# Mutational analysis of a minibinder against MopA

The target is the molybdenum-pterin-binding protein MopA from Gammaproteobacteria.

Target sequence: MPKRIKKSSLPVGEAGIEPSQPSTSGEPPPFLPRLKLSLRLMHGEEIAFGPGKADLLEAIVRTGSISAAGKSMEMSYRRAWQLVDLMNRSFKGPLVETAKGGSHGGGAWLTPLGEEVLAQYRTMDSAAKQVAKAYLGLFENMMAEPVPAPEEPPP

Starting binder sequence: FKIEVKLSLYNPKTNKPIIEFYFYTNGKFFARYYKGFPGKYFPKIFKIFFKFFKKFFFKLKDFKKKKFD

A model of the two together, with the target as the first chain:
Amino acid sequence: MPKRIKKSSLPVGEAGIEPSQPSTSGEPPPFLPRLKLSLRLMHGEEIAFGPGKADLLEAIVRTGSISAAGKSMEMSYRRAWQLVDLMNRSFKGPLVETAKGGSHGGGAWLTPLGEEVLAQYRTMDSAAKQVAKAYLGLFENMMAEPVPAPEEPPP
Amino acid sequence: FKIEVKLSLYNPKTNKPIIEFYFYTNGKFFARYYKGFPGKYFPKIFKIFFKFFKKFFFKLKDFKKKKFD
């Protein structure tokens, strides 16, 4: 005989409702999941800008080259150039300019548009993270630590 | 442009994700579960993340319109 029980909102100690919650030992230990937030600018299905691309632009500013920037991020040379090419095609103009090597060497730097896009992205990201901080504690008291089900069903 | 807001909870001990939500300024969303996620928490987590997204939504639109259009 099925019981309609709203007691699923009650503490775990209510025996009549626990079919969907295997017994956790006593009072559950505090589980403190961490909240992570990231923002991406989408252009259709493509990621025009995001955390990795912002990090790459900052690395280019620090190192003065795409190769060195990629190396500093443990990113392949080819991948770094692919990201720069994608960014340069996603906006009204290029974000990164390069100069070919010569007796004085080549280099890479941000255009004025690249500097503006990076600065505005970091401002927006910082604002979002400030708002998200108000929600960090809400999860502290909500979840028990995930228990690996003995035979976790497929998703 | 549209902006994707990804909100994830992860286990700080293992550094593995538990659940991720993706909200878009065009109104779409989806979620991604990871092994071991207790499904009974989904509705409550969704409500919290959606409330955050709604509160931040106008700030996102202002940034998008002012800076990326």
């Amino acid at each position: 005989m099925p019981k309609r029980i709203k007691k699923s909102s009650l503490p775990v100690g209510e025996a009549g409702i626990e079919p969907s919650q295997p017994s956790t030992s006593g009072e559950p230990p505090p589980f403190l999941p961490r909240l992570k937030l990231s923002l991406r600018l989408m252009h259709g299905e493509e990621i025009a800008f995001g955390p990795g691309k912002a990090d790459l632009l900052e690395a280019i500013v620090r190192t003065g080259s795409i190769s060195a920037a990629g190396k500093s991020m443990e990113m392949s040379y080819r991948r770094a150039w692919q990201l720069v090419d994608l960014m340069n095609r996603s906006f009204k103009g290029p974000l990164v300019e390069t100069a070919k090597g010569g007796s004085h060497g080549g280099g890479a730097w941000l255009t004025p548009l690249g500097e503006e896009v990076l600065a505005q992205y970091r401002t927006m990201d910082s604002a979002a993270k400030q708002v998200a901080k108000a929600y960090l504690g809400l999860f502290e008291n909500m979840m028990a630590e995930p228990v690996p089900a003995p035979e976790e069903p497929p998703p | 442009f549209k902006i994707e807001v990804k909100l994830s909870l992860y286990n700080p001990k293992t550094n593995k994700p538990i659940i991720e939500f993706y909200f878009y300024t065009n109104g779409k969303f989806f979620a991604r579960y990871y092994k071991g996620f207790p499904g009974k928490y989904f509705p409550k987590i969704f409500k919290i993340f959606f409330k955050f997204f709604k509160k931040f939504f106008f700030k996102l639109k202002d940034f998008k319109k002012k800076k990326f259009d």

All structures and binding outcomes described here are computational predictions, not measurements.

## The paired strand and first helix

Trial 1 introduces S8W into the starting design, and predicted affinity is lower. The tryptophan keeps the binder strand's backbone hydrogen bond to target K36 and adds packing against K36 and S38. However, the binder shifts and loses contacts with target M142, M143 and E145, suggesting that bulk here has a cost elsewhere.

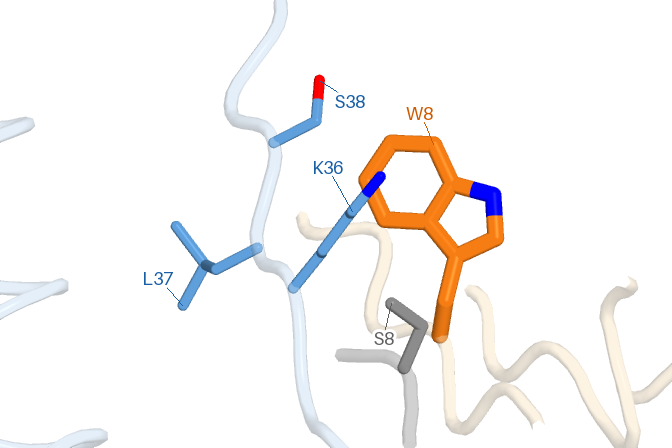
S8W beside target K36, L37 and S38, with the old side chain in gray, the new one in orange and target residues in blue. These views use one predicted model apiece and draw its polar contacts as dashes; a bond that most other predictions lack is treated as absent in the text.

Trial 2, F49L in the first helix, is predicted to bind worse. Phenylalanine touches both target L35 and F139, whereas leucine reaches only F139. The ring probably spans a hydrophobic space that the smaller side chain cannot fill.

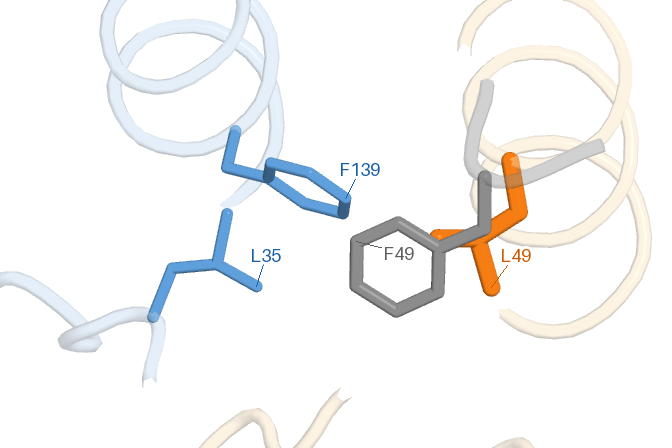
F49L with target L35 and F139.

Trial 3 combines K6T, P12E and Y41Q and scores below the current lead, still the starting design. The new loop glutamate forms a salt bridge with target R34, and T6 keeps the backbone bond to target S38. In the first helix, glutamine gives up most of the tyrosine's packing against target M142 and M143, which may outweigh the gains in the loop.

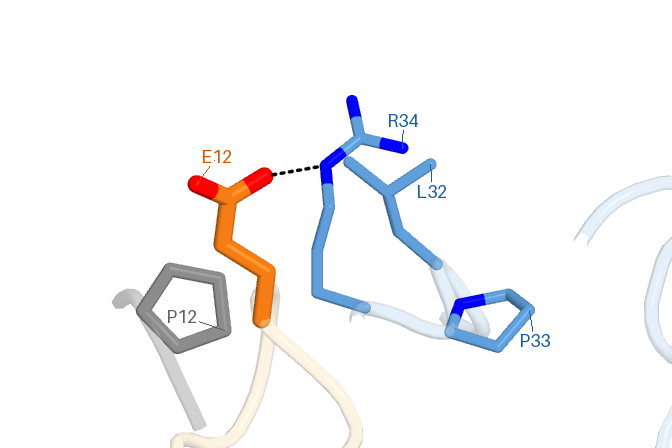
P12E with target L32, P33 and R34.

In trial 4, K2R, K44G and F49R together lower predicted affinity. Binder R2 engages target M142 as lysine did, but G44 no longer reaches M142, and R49 loses target L35 and F139. A charged side chain is likely a poor match for that nonpolar patch, although its effect is not isolated.

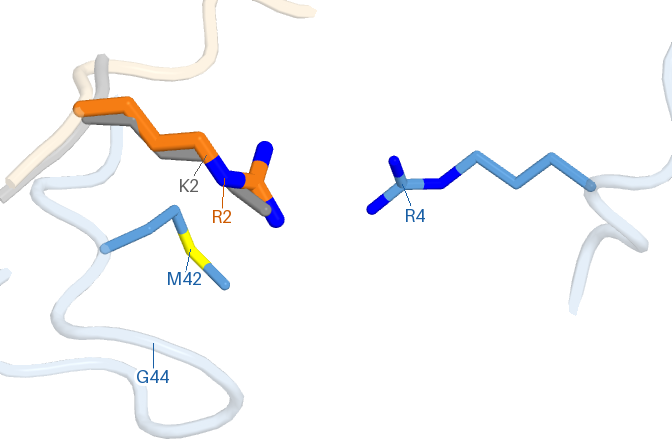
K2R with target R4, M42 and G44.

With I48F, trial 5 is predicted to bind worse. This first-helix position keeps target F139 but exchanges L138 for Y135. The binder moves and loses contacts as far away as target F91, so the larger ring may not fit the original arrangement.

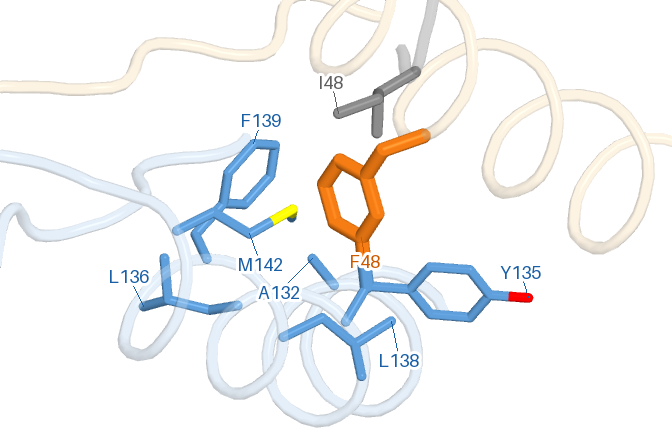
I48F among target Y135, L138, F139 and their neighbours.

Trial 6 makes K6T, L9I and F52M, and it scores below the current lead. Binder T6 adds a hydrogen bond to target R40. Further along the strand, I9 retains target F139 but not P33 or L35, while M52 in the helix lacks the phenylalanine's contact with target L37. The pose also shifts, and the individual effects cannot be separated.

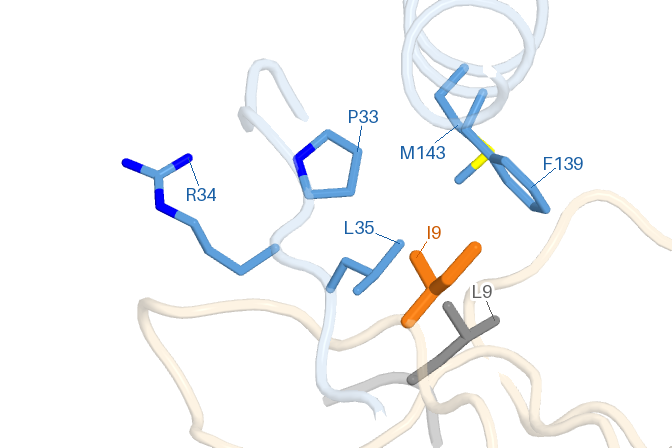
L9I near target P33, L35 and F139.

Predicted affinity is far lower in trial 7, which places E4L, K6R and Y10K on the strand. The salt bridge from binder E4 to target R40 disappears, and binder R6 and K10 both lie near that positive residue. Backbone pairing slips by two residues, so that binder position 4 pairs with target M42 instead of R40. The more positive strand plausibly suits this basic target strand poorly.

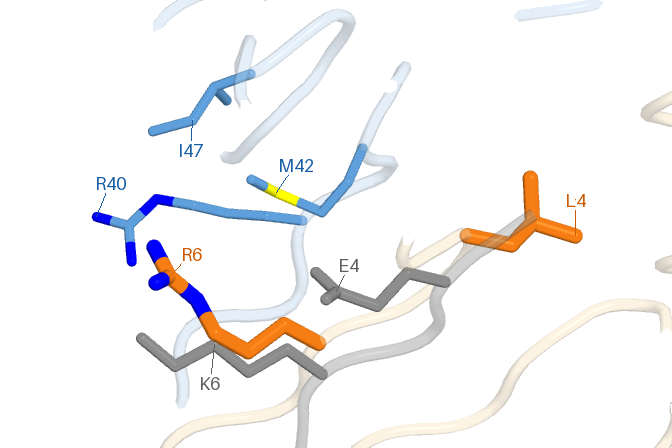
E4L and K6R near target R40, M42 and I47, with the previous binder superimposed on the new pose.

## The strand and both helices

Trial 8, carrying E4D, I45S and F63V, is predicted to bind far worse. No reliable pose emerges, so the new contacts are unknown. The original residues meet target R40 and M42 from the strand, F139 from the first helix, and T123 and M124 from the second. Shortening them all may remove too much support at once.

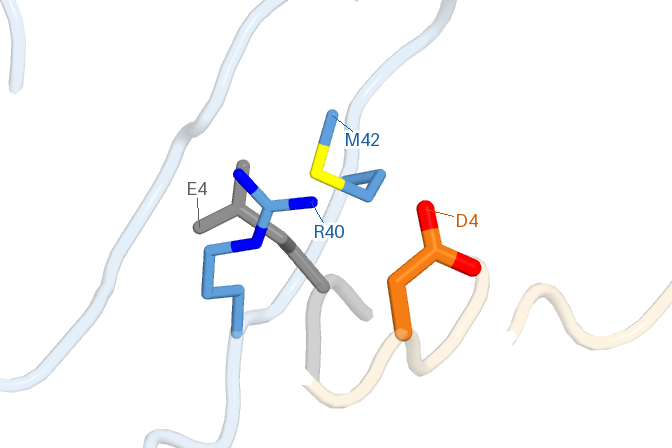
E4D with target R40 and M42.

Trial 9 combines E4L, I18V and D69N and scores far below the current lead. Binder L4 still rests against target R40 and M42 but cannot form the salt bridge, and binder K6 now lies close to the like charge of R40. Binder V18 loses target P146, and N69 loses a marginal contact with target K92. The missing polar partner for R40 is one possible cause.

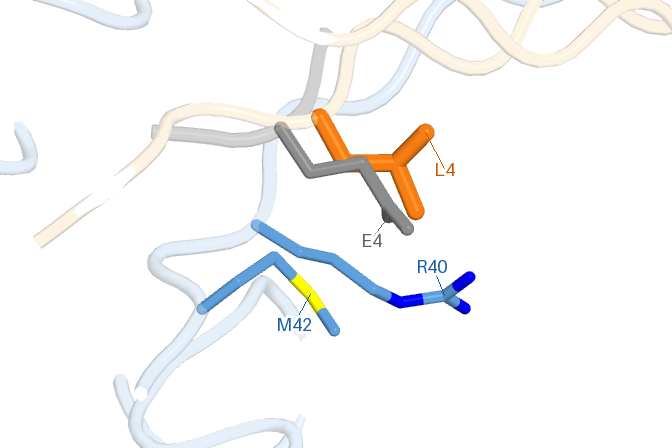
E4L with target R40 and M42.

F49I lowers predicted affinity in trial 10. Like leucine, isoleucine keeps target F139 and loses L35. Hydrophobic character alone therefore seems insufficient without the reach of the ring.

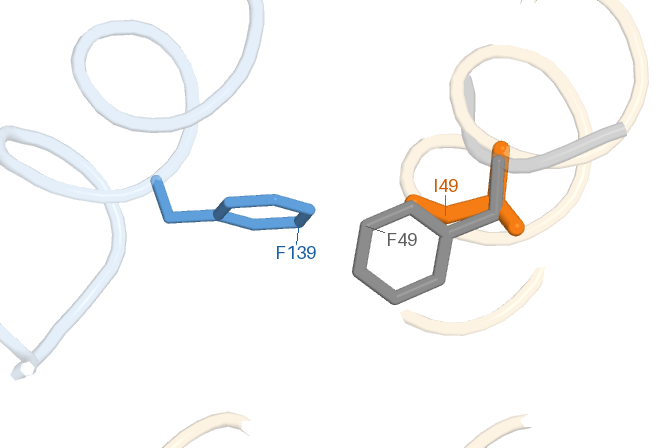
F49I beside target F139, with the previous binder superimposed on the new pose.

Trial 11, S8D, is predicted to bind worse. Aspartate preserves the backbone bond to target K36 but forms no salt bridge with it, and distant contacts with target M142, M143 and E145 are lost. The local contacts do not explain the result.

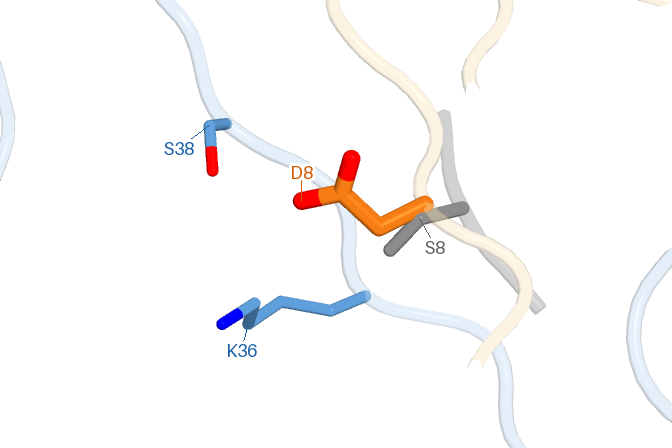
S8D with target K36 and S38.

In trial 12, E4Q leaves predicted affinity about the same and is not retained. Glutamine replaces the salt bridge to target R40 with a hydrogen bond and preserves the packing against R40 and M42. A polar side chain of this length appears sufficient, even without a charge.

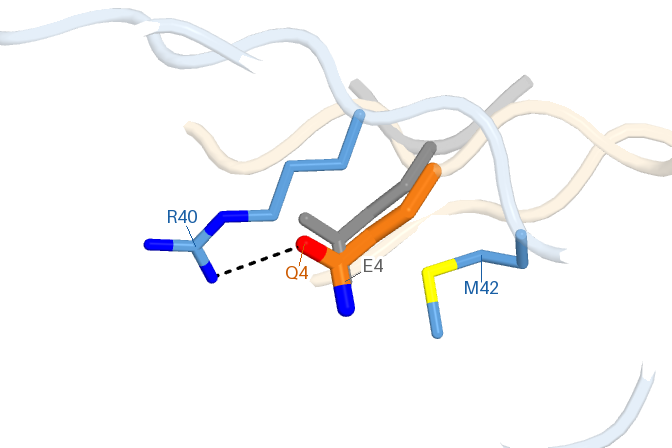
E4Q with target R40 and M42.

Trial 13, F52Y, scores below the current lead. Phenylalanine sits among target L37, V131, A132 and Y135, but tyrosine keeps only Y135 as the binder shifts. The added hydroxyl is probably hard to accommodate in this largely nonpolar site.

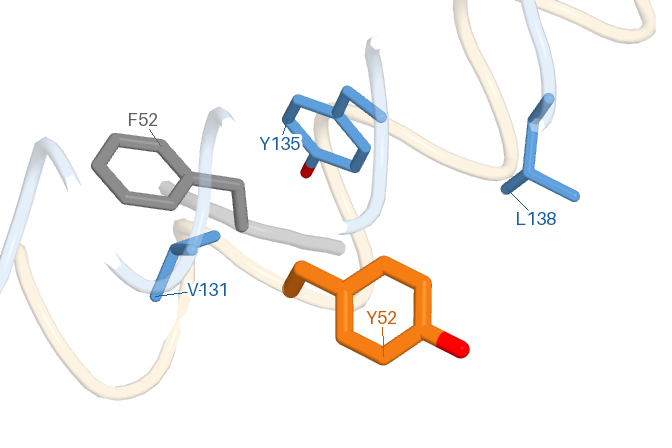
F52Y near target V131, Y135 and L138, with the previous binder superimposed on the new pose.

Trial 14 combines S8G, L60K and K67F and is predicted to bind better, becoming the current lead. In the second helix, K67 touched only target Q120. F67 also lies against target F91, L113, E116 and V117 and makes a backbone hydrogen bond with K92. Binder G8 keeps its bond to target K36, while K60 gives up the leucine's contact with target M124. As the pose shifts, binder F57 reaches target L39 and M124, and the binder's N-terminus loses some packing. Burial of the new ring is a plausible source of the gain, but none of these mutations is tested alone.

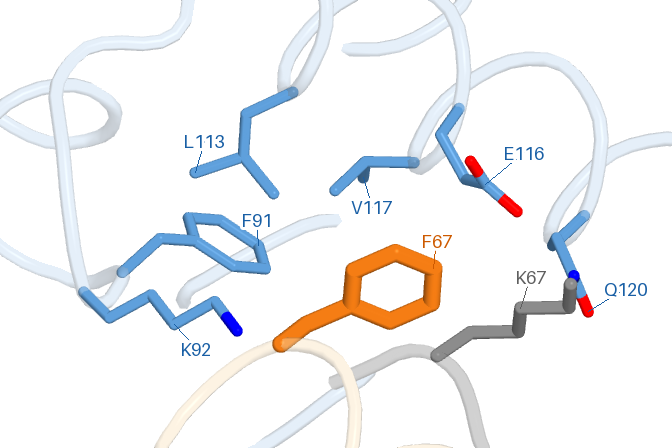
K67F among target F91, K92, L113, E116, V117 and Q120, with the previous binder superimposed on the new pose.

## A peripheral loop and the central interface

Trial 15 adds K35Q to the new lead, with essentially no change in predicted affinity, and is not carried forward. Glutamine touches target A149, where lysine had no consistent contact. Such a small contact between loops probably contributes little.

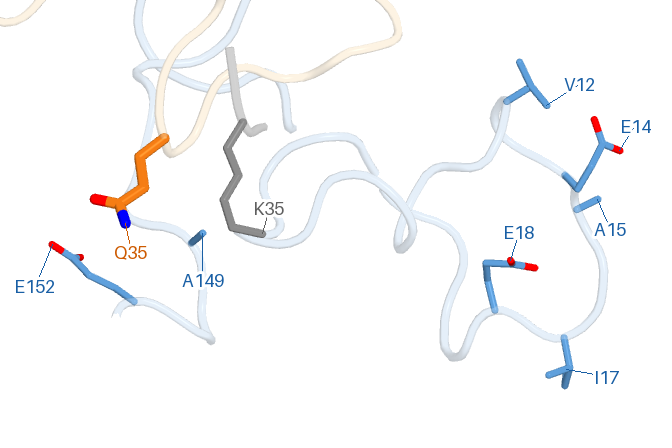
K35Q with nearby target residues, including E14, E18, A149 and E152.

Trial 16 makes F52M alone, and predicted affinity is higher, so this design becomes the current lead. Methionine keeps target A132 and Y135 but relinquishes L37, A128 and V131. Meanwhile, binder F56 gains target L37, binder F58 gains target L39, and binder Y41 hydrogen-bonds to the backbone of target A144, although some other packing is lost. A flexible nonpolar side chain may let its neighbours settle more favorably. The same mutation was part of the lower-scoring trial 6, where both the background and the accompanying mutations differed.

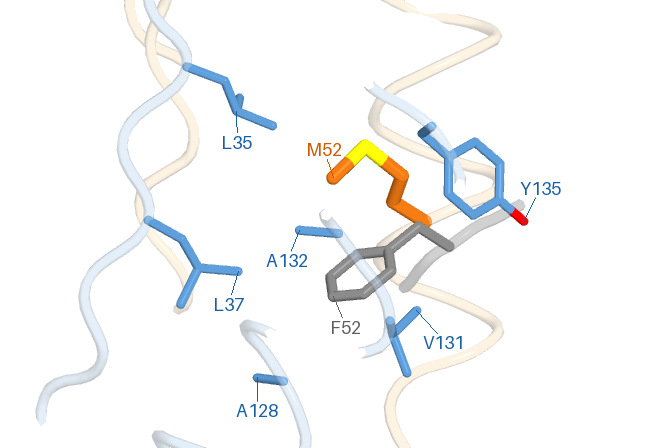
F52M among target L35, L37, A128, V131, A132 and Y135.

Trial 17, K6T, scores about level with the current lead and is not adopted. Both residues make the same backbone bond to target S38. This suggests that K6T was not the main liability in trials 3 and 6, though those used the starting background.

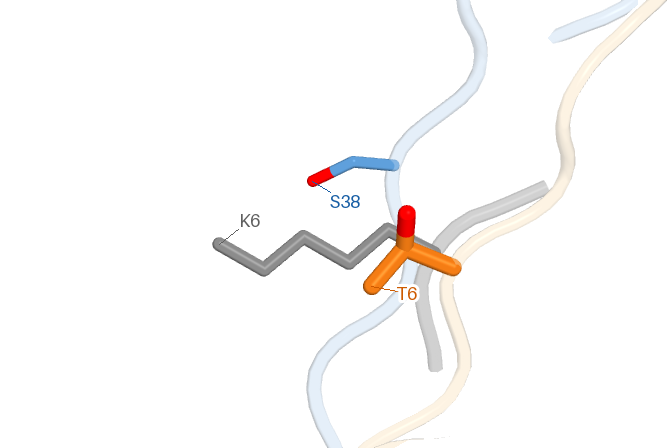
K6T beside target S38.

## The complete interface

The best design comes from trial 16. It carries S8G, F52M, L60K and K67F and is predicted to bind far better than the starting design.

Final binder sequence: FKIEVKLGLYNPKTNKPIIEFYFYTNGKFFARYYKGFPGKYFPKIFKIFFKMFKKFFFKKKDFKKKFFD

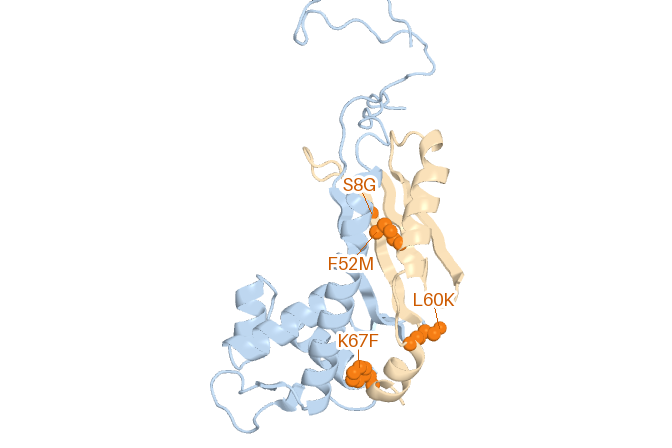
The final complex, with the target in pale blue, the binder in pale orange and side chains that differ from the start as orange spheres.

The predictions favor a binder whose residues 2 to 10 pair in register with the target strand from M42 to R34. Binder position 4 suits glutamate or glutamine as a polar partner for target R40, and position 6 accepts lysine or threonine. Position 8 appears to prefer a small, uncharged residue such as serine or glycine.

Around this strand, the predictions favor closely fitted nonpolar packing. Binder L9 and F49 each span target L35 and F139, and binder I48 meets target L138 and F139. In the final background, methionine is preferred to phenylalanine at binder position 52, against target A132 and Y135. The best design also places binder F67 against target F91, L113 and V117, a feature supported only in combination with S8G and L60K.

The predictions disfavor tryptophan or aspartate at binder position 8, phenylalanine at 48, leucine or isoleucine at 49, and tyrosine at 52. The largest predicted losses come from combinations that include a shortened or nonpolar residue at position 4. New local contacts do not ensure higher predicted affinity, particularly when packing elsewhere is lost.